The target was coproheme decarboxylase from Actinomycetota.

Target sequence: MRPPRRGTCRRGRRSRHRSCGHGSGRGCASVTGVSTPHEPVMPSSGWGVAHLMLRAKPDEGTGLPIQAALRSFTEAAPHNQVRAFSVLGGRADFGLMLVAPDLHHLDVAVKGVTSGPVEVVYSYLSITEESEYRATEADERARLVELGEDDVDAKLAEWSERIAHYREMRVHPDLPVRKLLCFYPMSKRREGDDNWYALSFDERRALMMGHGTLGRKFAGRVTQLITGSTGLDDWEWGVTLFSDDLAALKEIVYEMRFDEVSTRFGEFGPFYVGLVMDPAEVLERVGLQ

Starting minibinder: SEEERLEELYRRFQRIFKKLYKRAKDGGISPKTFFSFVYKFEYLLEEYADLLDDGNDEDIEDLLEKMEKYLDDFEDEHGI

In silico complex, binder last:
């Protein structure tokens, strides 16, 4: 798998967030103005992710506390990210995708949202992660040698830089800004001959590489973020698709049905599709302004 | 169109993939050969995606011909 061709993806490796301002005569107070913040709880790899699918309860209050919780969340740290969306089709009223390095920030934000005038229809906890099935430097060297390429070492160096960039974007993503979002959880079967976890590593790697070809086919039309939840949820992975075109979302999922991994091993949970908007706009749409 | 031709080549890749997976399960082809097939085609798809961003029609057609030749040669070599 090759890295994306973006040059410098993000400038500002901002390890500092200025939300904890230094007021004269005060220590570093928590964002909420309550007790001293906990020590951060950060995964050793990847960032925490929460998906919430919600039904609005406008007769029970306004969306102001929800807006405040989301604002406090995005202000608490530079990599805290929110995508709000209006759910199409009535399976829920609206949804939120929250990403944070510090799990305390996720916890506070989720509780701030769910204490508002809403009902939780579905919730999902996951972590961003690197694929264990990626091609290695040895795999790429073998390919270049078999093709008879000149300058193998130089091409490997270029390849390695590209794949390092791709890995960084996968583990520490900047969430795309697109008009549409689709979320669904999924797992791999463990039934009879269709037991994913009984396959050899080489078999799983080849199958997953083949599955990845579909993402490449839809490059530019659909961006996919896969997050891991084995041990964190009843489902093993969360799939978030971003696009400007509902037909493209339908196409990529339909094509997955024919892919060997999905055909034999895929189990899919409920699909939530929505229009991405600012949080305030989403709340207005569902009557919680 | 170029999109239609890519679709045809991708479906052809999927058919070969399914046959190779079955052979690999039965011991009729090495896992290394199976992985190599998938990796090389994946690489060509990544080149196609890159050319959609900043390539021209001639480069895209050359790549599609390369994909087709790769599948032809692989099928001939492995009796598929």
């Amino acid at each position: 798998m090759r890295p994306p061709r973006r040059g410098t993806c993000r400038r500002g490796r901002r390890s500092r967030h200025r939300s904890c301002g230094h007021g004269s005569g005060r220590g570093c107070a928590s964002v909420t103005g309550v007790s001293t913040p906990h020590e951060p709880v950060m995964p050793s790899s990847g960032w925490g992710v929460a998906h919430l699918m919600l039904r609005a309860k406008p007769d029970e209050g306004t969306g102001l506390p929800i807006q405040a919780a989301l604002r406090s969340f995005t202000e608490a740290a530079p990599h805290n990210q929110v995508r709000a969306f209006s759910v199409l089709g009535g399976r829920a009223d609206f949804g939120l995708m929250l990403v944070a390095p510090d799990l305390h920030h996720l916890d506070v934000a989720v509780k701030g949202v769910t204490s508002g005038p809403v009902e939780v229809v579905y919730s999902y906890l996951s972590i961003t992660e690197e694929s264990e099935y990626r091609a290695t430097e040895a795999d790429e060297r073998a390919r270049l040698v078999e093709l008879g390429e000149d300058d193998v070492d130089a091409k490997l160096a270029e390849w390695s830089e590209r794949i390092a960039h791709y890995r960084e974007m996968r583990v520490h993503p900047d969430l795309p800004v697109r008009k549409l979002l689709c979320f669904y959880p999924m797992s791999k079967r463990r039934e009879g001959d269709d037991n994913w976890y009984a396959l050899s590593f080489d078999e799983r790697r080849a199958l997953m590489m083949g599955h990845g070809t579909l993402g490449r086919k839809f490059a530019g039309r659909v961006t996919q973020l896969i997050t891991g939840s084995t041990g964190l949820d009843d489902w093993e992975w969360g799939v978030t698709l971003f696009s400007d075109d509902l037909a493209a979302l339908k196409e990529i999922v339909y094509e997955m049905r024919f892919d060997e991994v999905s055909t034999r091993f895929g189990e899919f949970g409920p699909f939530y599709v929505g229009l991405v908007m600012d949080p305030a706009e989403v709340l207005e749409r569902v009557g919680l302004q | 169109s170029e999109e239609e031709r890519l679709e045809e080549l991708y479906r052809r890749f999927q058919r070969i993939f399914k046959k190779l997976y079955k052979r690999a399960k039965d011991g009729g082809i090495s896992p290394k050969t199976f992985f190599s097939f998938v990796y090389k085609f994946e690489y060509l798809l990544e080149e196609y995606a890159d050319l959609l961003d900043d390539g021209n029609d001639e480069d895209i057609e050359d790549l599609l011909e390369k994909m087709e030749k790769y599948l032809d040669d692989f099928e001939d070599e492995h009796g598929i």

Every structure and every change in binding described here was computed, and none was measured in the lab.

The first variant carried E42L, in the binder's second helix, and its predicted affinity stayed about level with the starting design's. Leucine kept the glutamate's packing against target M209, T213 and R216 but gave up the salt bridge to R216. Nonpolar contact may have made up for the lost charge. The starting design remained the current lead.

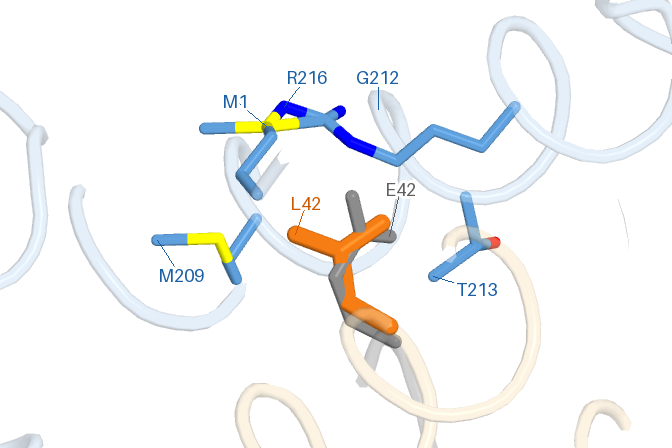
E42L, with the old side chain in gray, the new one in orange, and target residues including M209, T213 and R216 in blue. In every panel, a dashed line is a polar contact in that particular model; some don't hold up in repeat predictions, and the text doesn't count them.

With V38I, also in the second helix, the binder's hold was expected to loosen. Valine had rested against target M209, and with isoleucine the complex could not be modelled reliably. Perhaps there was little room for an extra carbon.

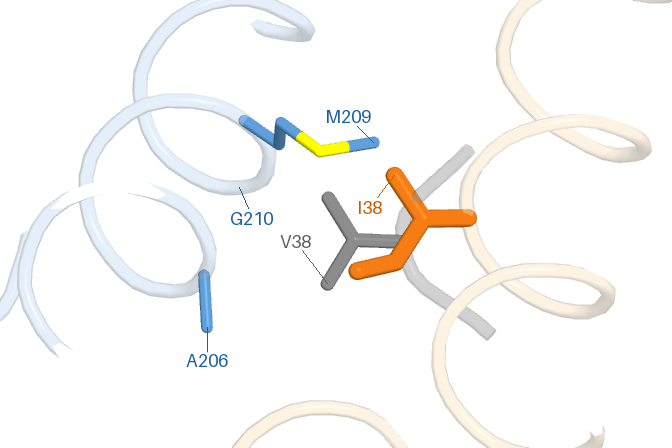
V38I beside target A206, M209 and G210.

For R11K, in the first helix, the computed affinity declined. The arginine had no consistent contact with the target, and the variant's placement was uncertain, so the contacts did not explain this loss.

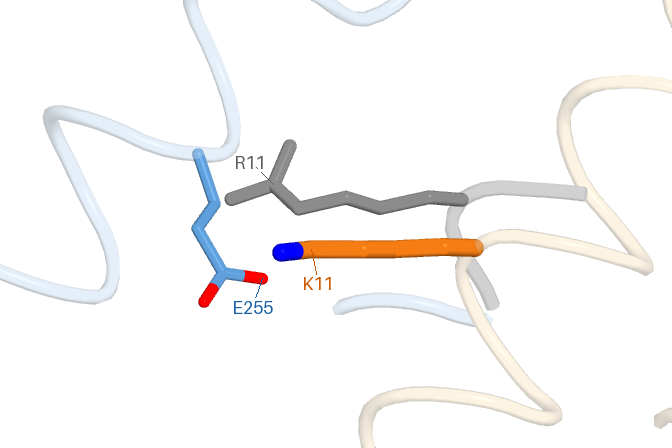
R11K, shown with target E255.

Given Y21E, further along that helix, the model expected diminished binding. The tyrosine had lain against target L207 and E260, and the variant found no dependable binding position. Glutamate probably offered L207 less surface while bringing a like charge toward E260.

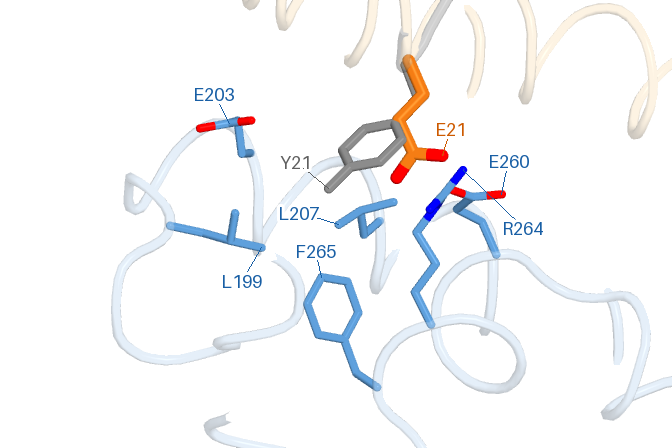
Y21E overlaid on the earlier design's pose, with target L207, E260, R264 and F265.

According to the prediction, the S36M variant bound better than the current lead. This second-helix serine had only grazed target E146, whereas methionine packed against target D139, suggesting that its longer reach helped. Nearby, binder K32 gained a salt bridge to D139, though it also approached the like charge of target R205. Binder P31 picked up target E203, while binder Y10 lost target L214. S36M was carried forward.

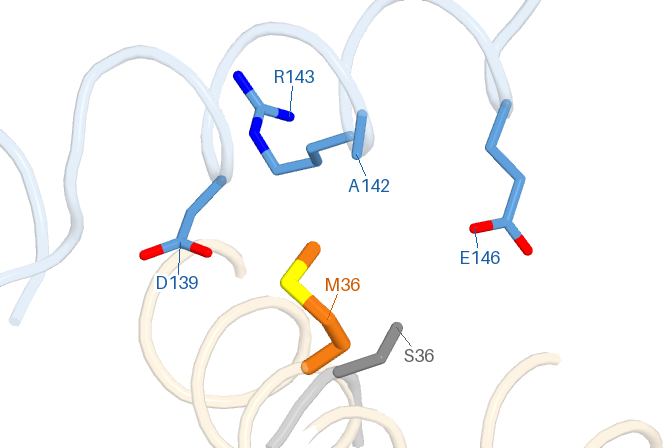
S36M among target D139, A142, R143 and E146.

Adding V38A raised the predicted affinity above that of the current lead. Alanine still touched target M209, as valine had. Binder Y10 regained target L214 and hydrogen-bonded to its backbone, and binder F34 reached target L207, although some contacts went, including the new K32 salt bridge. Taken with V38I, this suggested that a small side chain let the helices settle more comfortably. The current lead now carried S36M and V38A.

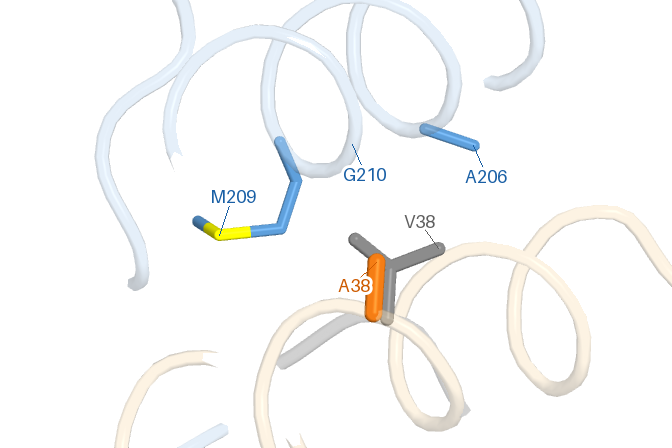
V38A beside target A206, M209 and G210.

With F13E and E42R together, one in each of the first two helices, the modelled hold loosened. Glutamate scarcely reached target T213, where the phenylalanine had packed. Arginine at binder position 42 lost target M209 and replaced the salt bridge to target R216 with contact between like charges. Binder Y10 also lost its hydrogen bonds, and new polar contacts elsewhere apparently did not compensate. Either substitution could have been responsible.

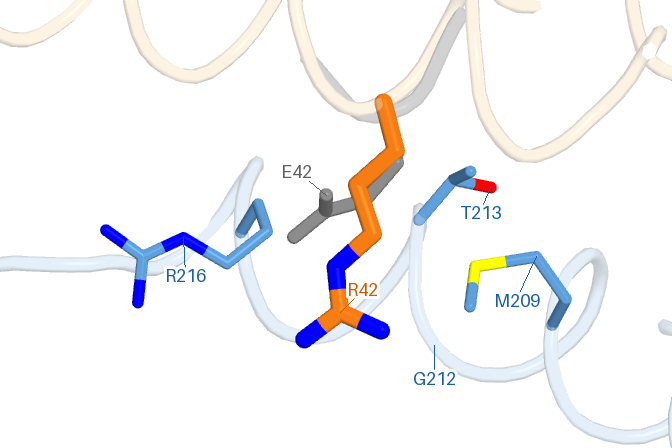
E42R facing target M209, T213 and R216.

For L45V, in the second helix, the computed affinity fell. Leucine had spanned target T213 and R216, but the shorter valine reached only R216. Binder F41 came into contact with T213, yet binder Y10 lost its hydrogen bonds to target T213 and L214. The leucine's length may have helped keep this patch aligned.

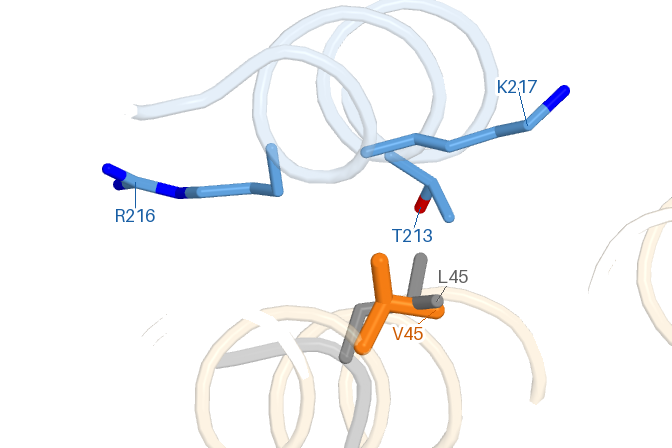
L45V near target T213, R216 and K217.

Given F13R, the model expected greatly diminished binding. The phenylalanine's packing on target T213 gave way to glancing contacts with M209, G210 and T213, and binder Y10 lost its hydrogen bond to T213. Both charges had now appeared at position 13 in poorer variants, which suggested a preference for a nonpolar ring against this target helix.

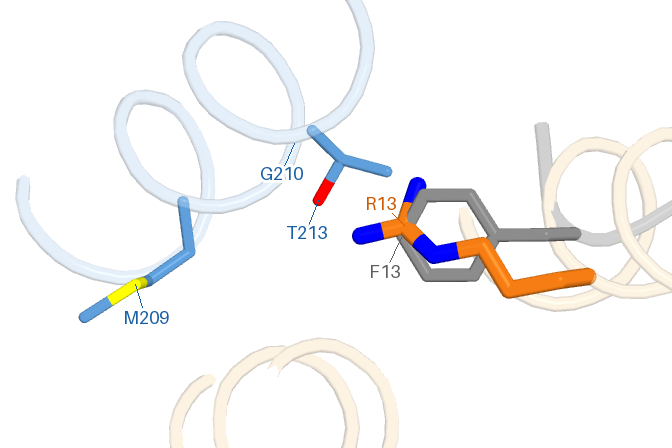
F13R opposite target M209, G210 and T213.

According to the prediction, the E7D variant bound much like the current lead. The shorter acid, early in the first helix, kept the salt bridge to target K217 and no longer sat close to the negative charge of target E255. That relief brought no evident benefit, and the substitution was not kept.

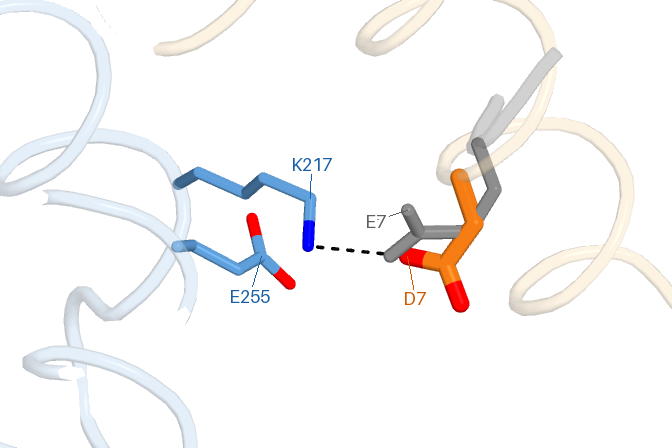
E7D with target K217 and E255.

The predicted affinity of the variant combining A38W and Y43Q sank far below the current lead's. Tryptophan kept contact with target M209 and added hydrogen bonds to its backbone and to target T213, while glutamine, like the tyrosine before it, lay against target R143. However, binder Y10 lost its hydrogen bonds and binder F17 left target L207. Bulk at position 38 may have disturbed the fit, consistent with the isoleucine and alanine results, but Y43Q was not tested alone.

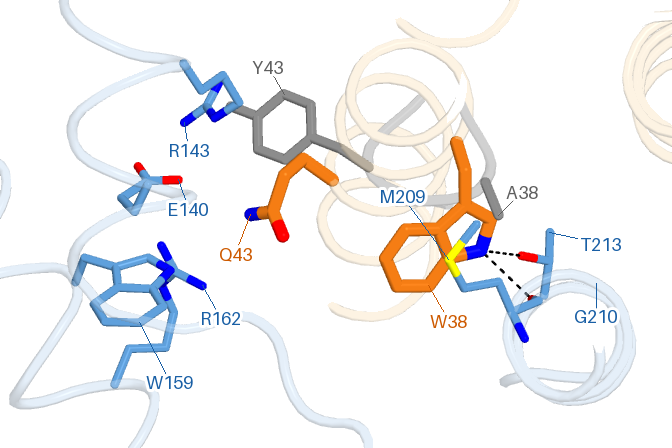
A38W and Y43Q, with target residues including E140, R143, M209 and T213.

With P31R and F34R, near the start of the second helix, the hold was predicted to loosen. R31 kept the proline's contact with target D202 and added a salt bridge to target E203. R34 stayed on target A206 but traded L207 for a salt bridge to E260. Meanwhile, binder F17 and Y21 both came away from E260, and Y21 from L207 too. The new charge pairs seemed not to repay the lost aromatic packing.

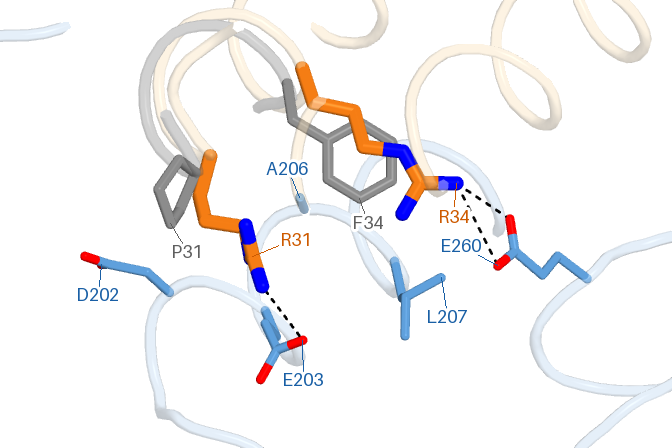
P31R and F34R alongside target D202, E203, A206, L207 and E260.

For Y21F, the computed affinity held roughly steady. The ring still packed against target L207, E260 and R264, and now also met F265. Set beside Y21E, this suggested that the ring mattered more than its hydroxyl. The current lead kept its tyrosine.

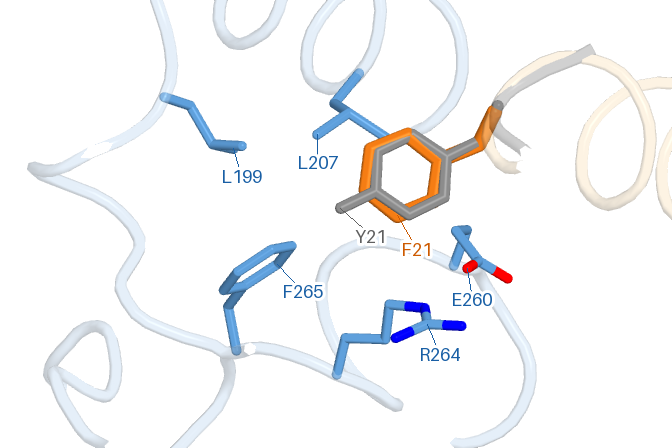
Y21F among target L207, E260, R264 and F265.

Given Y39E, in the middle of the second helix, the model expected far weaker binding. The tyrosine had packed against target A135, D139, R143 and M209 and hydrogen-bonded to E140 and W159. The variant could not be placed with any certainty. Glutamate probably failed to fill that space and was repelled by the target's two nearby acids.

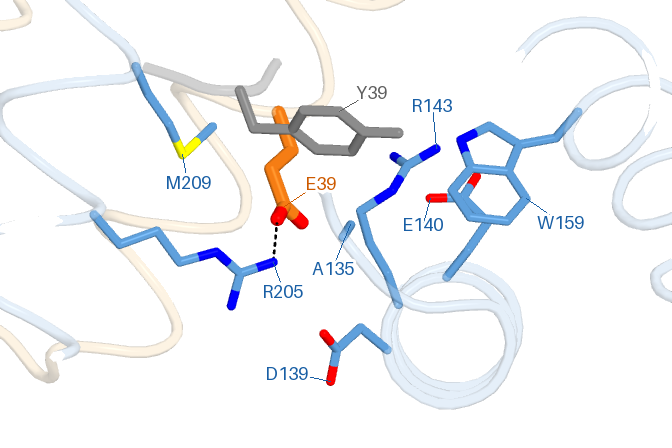
Y39E with target residues including D139, E140, R143, W159 and M209.

According to the prediction, the variant with P31I and Y43H bound better than the current lead. Isoleucine extended the proline's packing on target D202 to E203. Histidine stayed against target R143, as tyrosine had, and added hydrogen bonds to target E140 and R143. A ring able to both donate and accept hydrogen bonds plausibly suited that oppositely charged pair, but neither substitution was tested alone. Both were kept.

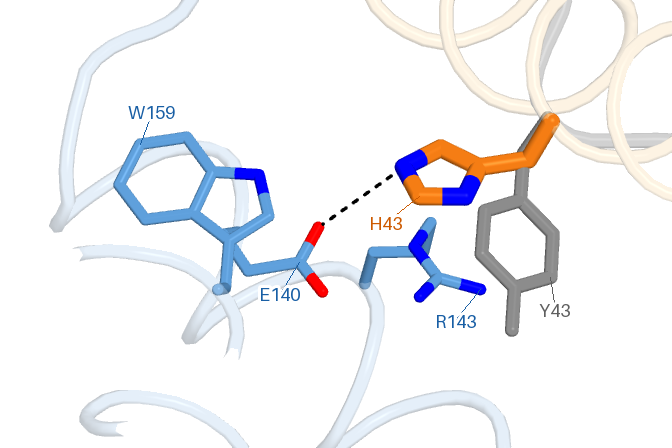
Y43H beside target E140, R143 and W159.

That variant, carrying P31I, S36M, V38A and Y43H, was the best overall. Its interface was modelled with confidence, and it was predicted to bind far better than the starting design.

Final minibinder: SEEERLEELYRRFQRIFKKLYKRAKDGGISIKTFFMFAYKFEHLLEEYADLLDDGNDEDIEDLLEKMEKYLDDFEDEHGI

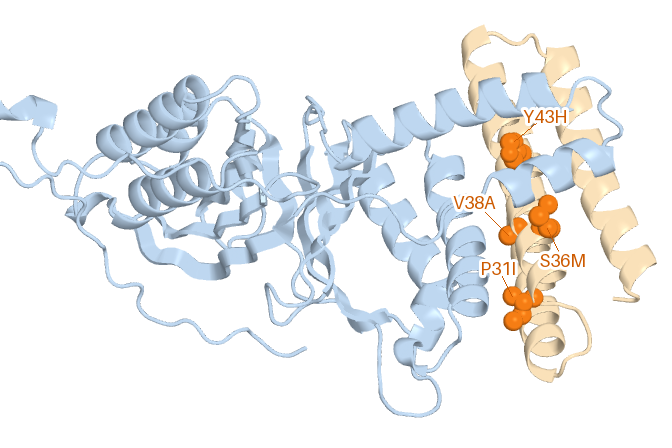
The final complex, with the target in pale blue, the binder in pale orange and the substituted side chains as orange spheres.

So what did this target want from a binder? Along the binder's first helix, the predictions favored aromatic rings: F13 against target T213, and tyrosine or phenylalanine at 21 against target L207 and E260. Binder Y10 was never substituted, but its hydrogen bond to T213 disappeared in several poorer variants. Either acid served at position 7, opposite target K217.

On the second helix, they favored methionine at 36 reaching target D139, a small alanine at 38 against target M209, tyrosine at 39 bonding to target E140 and W159, and leucine at 45 spanning target T213 and R216. Isoleucine at 31 and histidine at 43 were favored as a pair, and position 42 accepted glutamate or leucine.

The predictions argued against bulk at binder position 38, a shorter side chain at 45, and charges in place of the rings at 13, 21 and 39. They also disfavored variants that gained salt bridges or hydrogen bonds at the expense of existing packing.